# A Helical Minibinder Against a TfoX N-Terminal Domain-Containing Protein

The target is the TfoX N-terminal domain-containing protein from Candidatus Levybacteria, shown here as a sequence that may be one domain of it. Structures and binding outcomes alike are computed in this document; none was measured.

Target sequence: MELKDLLVEQIETLGQIRFSNSFGWICVYTGKNLFAGYKVVDNNILLLWLILSPDEFKNSLDEGFIKFDFGKTWAEIEITGEDDIQRIIPFLKNAFDYSKEREQIKKLK

Starting binder sequence: SIEDLKDEIEETELLIHMNTHLLKREIRKYGRGEATLEEVLRTIRNIEELERKRERLEARVEELEEEEAEEQQ

## Helix 2 at Phe23, and helix 1 at the tryptophans

The first step made one replacement, L50K, on the binder's second helix. The L50K variant probably binds much less strongly than the starting design, according to the prediction, so the starting design remained the incumbent. Leu50 had rested against the target's Phe23, an aromatic residue in a loop. The model could not place Lys50 reliably, so there is no dependable new contact to compare. A plausible reason is that a charged side chain was a poor substitute for a greasy one beside an aromatic ring.

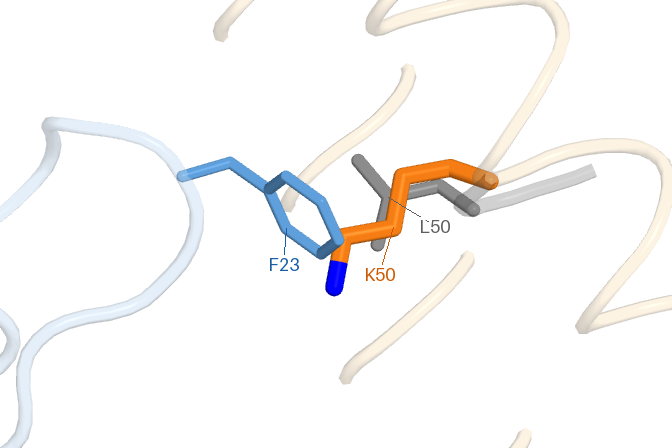
L50K beside the target's Phe23, with the old side chain in gray, the new one in orange and the target residue in blue. Dashes in these pictures mark polar contacts in a single prediction; a bond that most other predictions lack is treated as absent in the text.

The next step turned to the binder's first helix with the replacement M18A. The M18A variant of the binder gains affinity in the prediction, by a plain margin, and it became the new incumbent. Met18 had lain across three target residues: Trp25 and Trp49, both in strands, and Phe68, in a loop. Ala18 kept only the contact with Trp25. Nearby, the binder's Leu15 moved its contact from the target's Ser22 to Trp25, while the binder's Asn19 lost its hydrogen bond to Trp25. Fewer contacts accompanied a better prediction, which suggests that the long methionine was crowded here and that a small side chain fitted better.

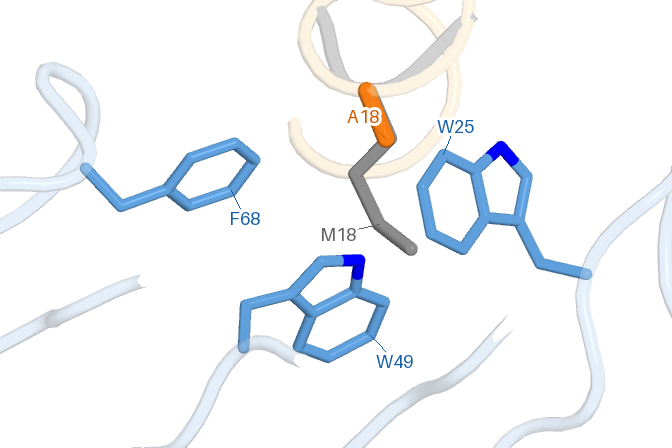
M18A near the target's Trp25, Trp49 and Phe68.

Three replacements then arrived together on helix 1: H17R, A18M and L22I. Relative to the incumbent, the set seems, in the prediction, to strongly disfavor complex formation with the target, and it was not carried forward. In the incumbent, the binder's His17 lay against the target's Phe68, Asp69 and Phe70 and hydrogen-bonded to the backbone of Asp69. Ala18 touched Trp25, and Leu22 covered the target's Lys39. None of the three new side chains was placed with confidence, so the contacts do not explain the drop. Nor can it be assigned to any one replacement, although A18M did undo the gain of the previous step.

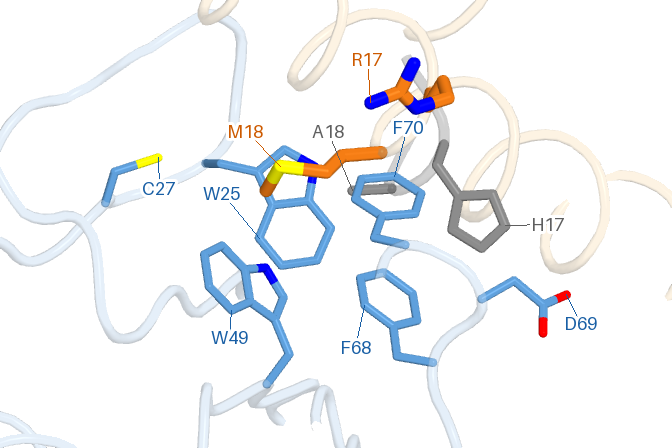
A18M and H17R near the target's Trp25, Cys27, Trp49, Phe68, Asp69 and Phe70.

## The acidic patch and the neighborhood of Phe70

The step that followed made a single replacement, R25I, further along helix 1. Annotation for R25I: predicted to be affinity-reducing, by a plain margin. The incumbent kept its arginine. Arg25 had formed salt bridges with two acidic target residues, Asp42 and Glu78. Ile25 could form neither, and had only marginal contact with the target's Leu47. The likely reason is electrostatic: an uncharged side chain left two negative charges without their positive partner.

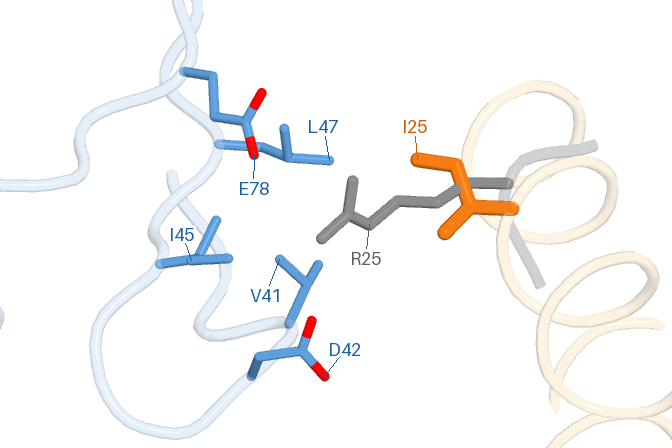
R25I near the target's Val41, Asp42, Ile45, Leu47 and Glu78.

E10Q came next, near the start of helix 1. Entry type: variant. Change: E10Q. Predicted verdict: neutral for binding. The incumbent stayed in place. Glu10 had leaned on the target's Phe70, and Gln10 did the same. The two side chains are similar in size and differ in charge. Since Glu10 had no charged partner among its listed contacts, losing that charge probably mattered little.

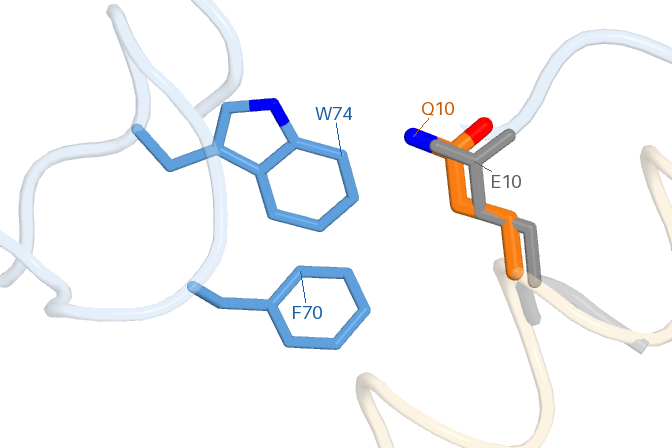
E10Q near the target's Phe70 and Trp74.

## Phe23 again, and the Phe68 to Phe70 loop

Position 50 on helix 2 was revisited with L50F. The L50F change seems to hurt, and the predicted loss is large; the incumbent kept Leu50. The contact list alone would not have suggested this. Phe50 still lay against the target's Phe23 and also reached Ser22. Elsewhere, the binder's Leu15 gained a contact with the target's Cys27, while Asn19 exchanged its hydrogen bond to the backbone of Phe23 for one to Trp25. The contacts do not account for so large a loss. One possibility is that the bulkier phenylalanine was hard to accommodate between helix 2 and the target.

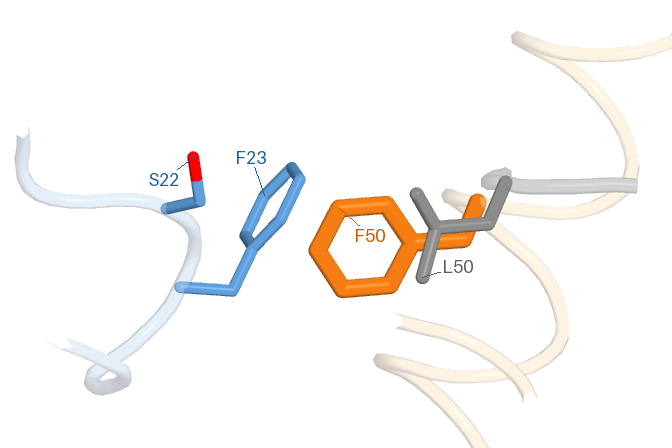
L50F near the target's Ser22 and Phe23.

The following step replaced a histidine on helix 1: H17F. The H17F variant probably binds more strongly than the incumbent, by a plain predicted margin, and it took over as the incumbent. His17 had touched the target's Phe68, Asp69 and Phe70, with a hydrogen bond to the backbone of Asp69. Phe17 gave up that hydrogen bond but touched the same three residues, and the binder's His21 gained a contact with the target's Glu76. A less polar aromatic ring may suit a surface containing two phenylalanines, though the lost hydrogen bond makes this a tentative reading.

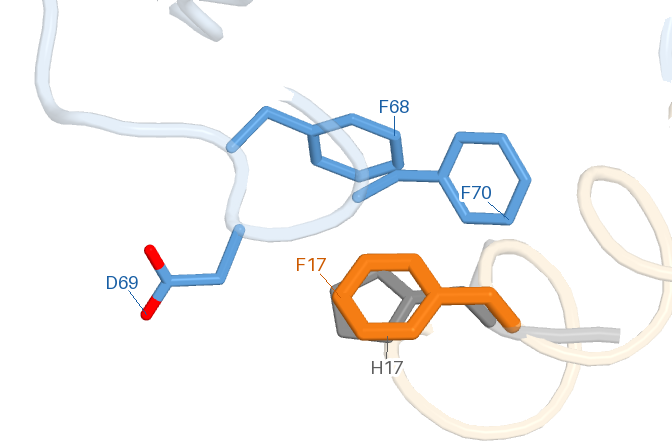
H17F near the target's Phe68, Asp69 and Phe70.

A18M was then tried by itself, returning methionine to position 18 of helix 1. The A18M variant of the binder loses affinity in the prediction, and by a large margin, so Ala18 stayed in the incumbent. Ala18 had touched only Trp25. Met18 regained Trp49 and Phe68 as well, yet the binder's Leu15 lost its contact with Trp25. More contact at position 18 therefore came with a worse prediction. As before, the simplest inference is that the longer side chain was crowded at this site.

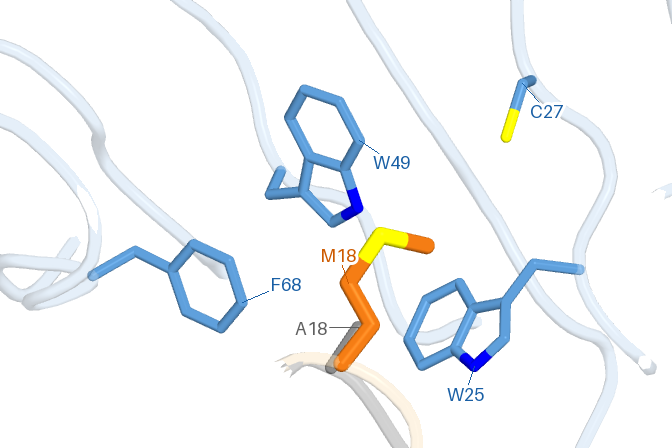
A18M near the target's Trp25, Cys27, Trp49 and Phe68.

## Both helices changed at once

The next step combined H21R on helix 1 with N46Y and L50A on helix 2. Relative to the incumbent, this trio seems, in the prediction, to favor complex formation with the target, by a plain margin. All three replacements were carried forward.

His21 had touched the target's Phe68 and Glu76 and hydrogen-bonded to Glu76; Arg21 kept Phe68 and formed a salt bridge with Glu76. Asn46 had touched Phe23, and Tyr46 covered both Phe23 and its neighbor Gly24. Ala50 retained the contact with Phe23 that Leu50 had made. Around them, the binder's Leu14 gained Phe68 but lost Leu34, Leu15 gained Phe23 and Cys27, and Arg25 lost its contact with Val41. The opposite charges of Arg21 and Glu76 offer a reasonable partial explanation, but the step does not show which replacement brought the gain, or whether all three helped.

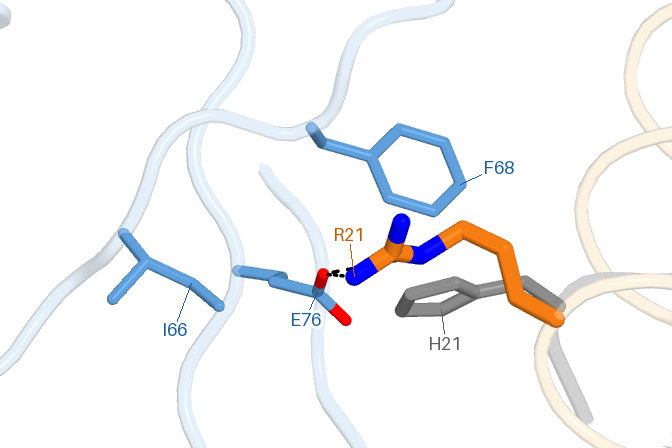
H21R near the target's Ile66, Phe68 and Glu76.

Helix 1 then received three replacements together: L14P, F17L and R21Q. Annotation for the set: predicted to be strongly affinity-reducing. The incumbent was retained. Leu14 had touched the target's Trp49, Phe68, Phe70 and Trp74, whereas Pro14 kept only Phe70 and Trp74. Leu17 kept Phe68 and Asp69 but lost Phe70. Gln21 made only slight contact with Phe68 and Glu76, and the salt bridge to Glu76 was gone. Ala18 gained a contact with Phe68, which evidently did not compensate. Each replacement weakened the listed contacts at its own position, so the loss may have been shared, and the step cannot divide it among them.

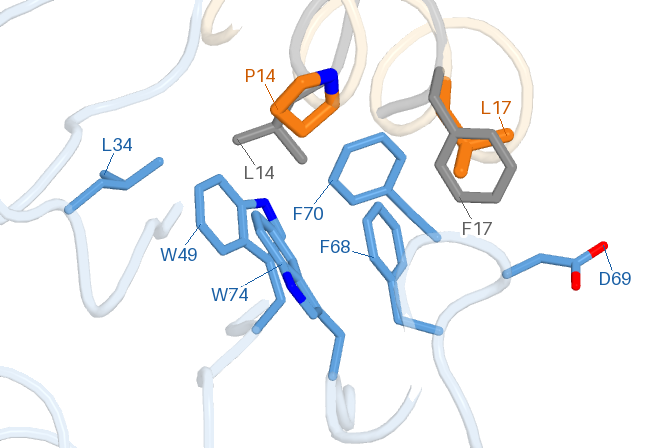
L14P and F17L near the target's Leu34, Trp49, Phe68, Asp69, Phe70 and Trp74.

## Helix 1 at the Phe68 loop and the tryptophans

F17H restored histidine at position 17, now in the company of the later changes. Entry type: variant. Change: F17H. Predicted verdict: neutral for binding. Phe17 stayed in the incumbent. His17 touched the same three target residues as Phe17, namely Phe68, Asp69 and Phe70, and added a hydrogen bond to the backbone of Phe68. The binder's Arg21 gained hydrogen bonds to the backbones of Lys67 and Phe68, and Leu14 gained a contact with Leu34. Both side chains are aromatic, and the added polar contacts may have offset whatever the less polar ring had offered. In this setting, either residue appears acceptable.

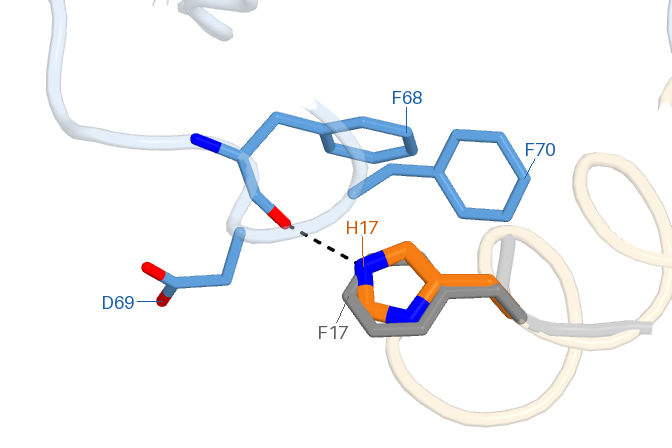
F17H near the target's Phe68, Asp69 and Phe70.

At position 18, the next replacement was A18S. The A18S change seems to do nothing to predicted binding, and the incumbent kept its alanine. Ser18 still touched Trp25 and added a hydrogen bond to Trp49. Serine is nearly as small as alanine, which probably explains why it was tolerated. The additional hydrogen bond brought no visible predicted benefit.

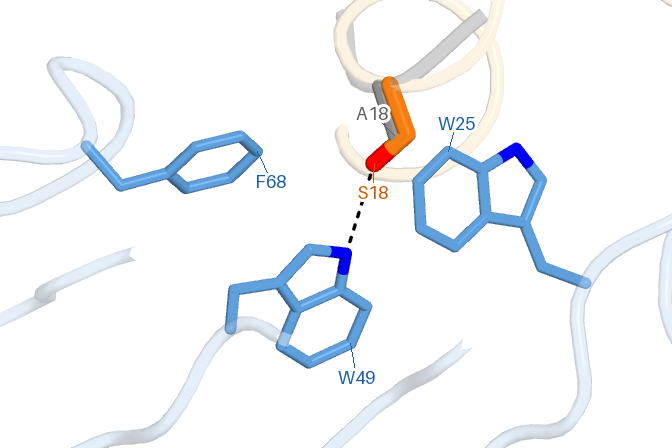
A18S near the target's Trp25, Trp49 and Phe68.

A18M was also tested on this newer incumbent. The A18M variant probably binds less strongly, by a plain predicted margin rather than a large one, and it was not adopted. Met18 again spread from Trp25 to Trp49 and Phe68, and the binder's Glu11 gained a contact with the target's Leu34. The added contacts once more failed to bring a better prediction, consistent with a site that has little room for a long side chain.

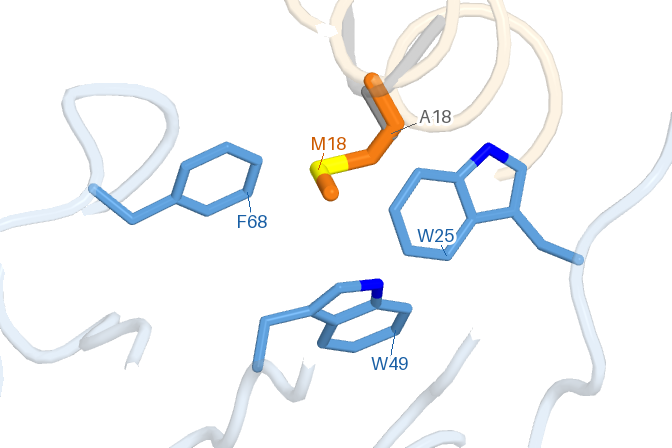
A18M, on the newer incumbent, near the target's Trp25, Trp49 and Phe68.

## The outer turns of helix 1

E11Y replaced an acidic residue near the start of helix 1. The E11Y variant of the binder keeps its affinity in the prediction, and the incumbent was unchanged. Glu11 had touched the target's Tyr29 and hydrogen-bonded to it. Tyr11 kept the contact with Tyr29, added Leu34, and formed hydrogen bonds to the backbones of Lys32 and Leu34, while the binder's Leu14 also gained Leu34. An aromatic side chain with a polar group can evidently replace the acid here in the model, with new contacts perhaps balancing the lost hydrogen bond to Tyr29.

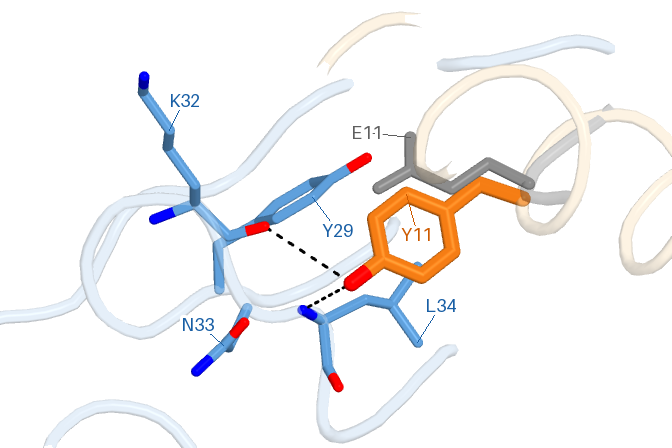
E11Y near the target's Tyr29, Lys32, Asn33 and Leu34.

One residue earlier on helix 1, E10R reversed the charge at position 10. Relative to the incumbent, E10R seems to leave predicted complex formation with the target unaffected, and Glu10 was kept. Glu10 had rested on Phe70; Arg10 scarcely met it. Neither the loss of most of this contact nor the change of charge altered the prediction, suggesting that position 10 contributes little.

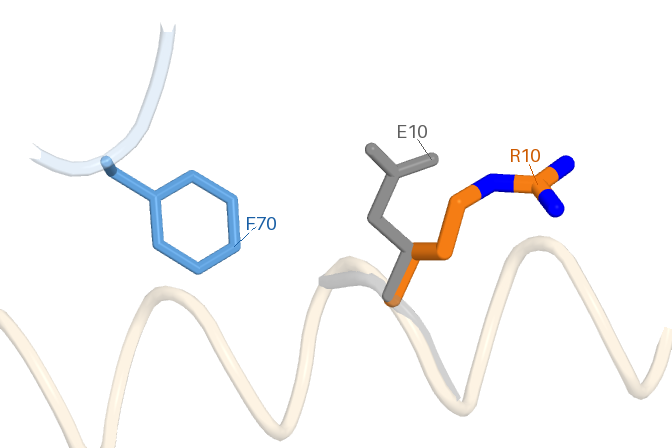
E10R near the target's Phe70.

The next step joined E11W and L14V on helix 1 with Y46N on helix 2. Annotation for the set: predicted to be affinity-neutral. The incumbent was again retained. Trp11 lost Tyr29 but touched Asn33, Leu34 and Trp74, and hydrogen-bonded to the backbone of Lys32. Val14 gave up Trp49 while keeping Phe68, Phe70 and Trp74. Asn46 lost Gly24 but still touched Phe23 and hydrogen-bonded to its backbone. Elsewhere, the binder's Asp4 gained Lys32 and Arg25 gained Val41. The set was tolerated as a whole, but gains and losses at separate positions could be hidden within that result.

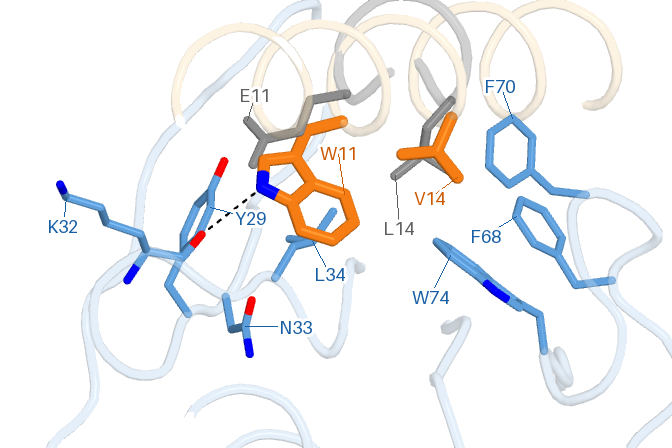
L14V and E11W near the target's Tyr29, Lys32, Asn33, Leu34, Phe68, Phe70 and Trp74.

## Helix 2 at Phe23 once more

A50R placed a long, positively charged side chain at position 50 of helix 2. Entry type: variant. Change: A50R. Predicted verdict: strongly destabilizing for binding. The incumbent kept Ala50, which had touched Phe23; Arg50 held no steady contact with the target. Helix 1 was affected too: Glu11 lost its contact with Tyr29, and Leu15 lost Phe23 and Cys27. The likely reason is that a large charged group did not suit this close, nonpolar contact.

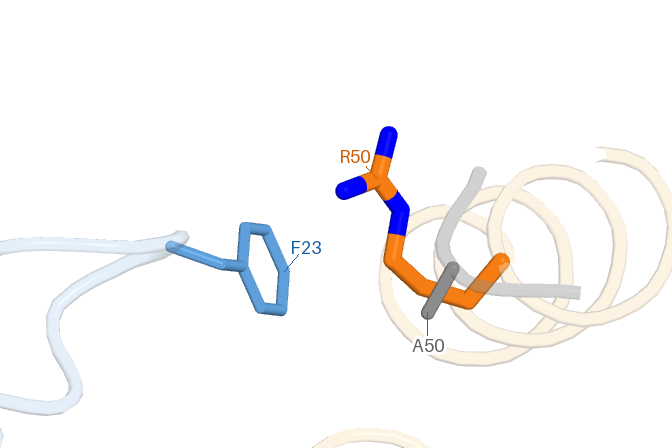
A50R near the target's Phe23.

## The finished interface and what it asks for

The overall best design is the incumbent left standing after A50R. It differs from the starting design by H17F, M18A, H21R, N46Y and L50A, and is predicted to bind far better.

Final binder sequence: SIEDLKDEIEETELLIFANTRLLKREIRKYGRGEATLEEVLRTIRYIEEAERKRERLEARVEELEEEEAEEQQ

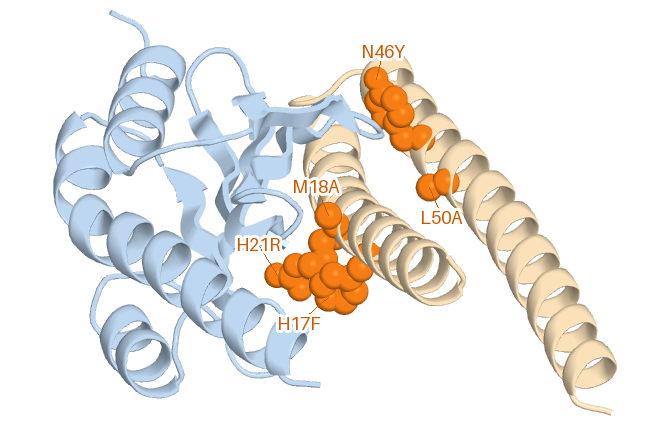
The whole final complex, with the target in pale blue, the binder in pale orange, and the side chains that differ from the starting design shown as orange spheres.

The predictions favor a binder whose first helix covers the target's aromatic surface while its second helix closes over Phe23. At position 18, beside Trp25, they favor a small side chain: alanine and serine were equivalent, while methionine fared worse each time it was tried alone, despite touching more of the target. At position 50, beside Phe23, lysine, phenylalanine and arginine all brought large predicted losses. A compact nonpolar residue is the safer choice; leucine served in the earlier designs and alanine in the final one, though alanine was never tested apart from its companions.

Position 17, facing Phe68 to Phe70, suits an aromatic residue. Phenylalanine improved on histidine in one setting and equaled it in another, so its advantage is uncertain. Nearby, Leu14 provides broad nonpolar contact. Valine was tolerated there and proline was part of a failed set, but neither was tested alone.

The acidic residues Asp42 and Glu78 favor a positive partner, and replacing Arg25 with isoleucine was predicted to cost affinity. Arg21 opposite Glu76 follows the same logic, with less certainty because its changes always came in groups. Additional negative charge near Asp42 would be a doubtful choice on simple electrostatic grounds, though none was tested.

Positions 10 and 11 are more permissive. Glutamate, glutamine and arginine were interchangeable at 10; tyrosine matched glutamate at 11, and tryptophan was tolerated there within a group. Position 46 accepted both asparagine and tyrosine, again only in grouped steps. Overall, the predictions favor fit over contact count: small or compact nonpolar side chains in the tight places, aromatic cover over the phenylalanine loop, and positive charge facing the acidic patch.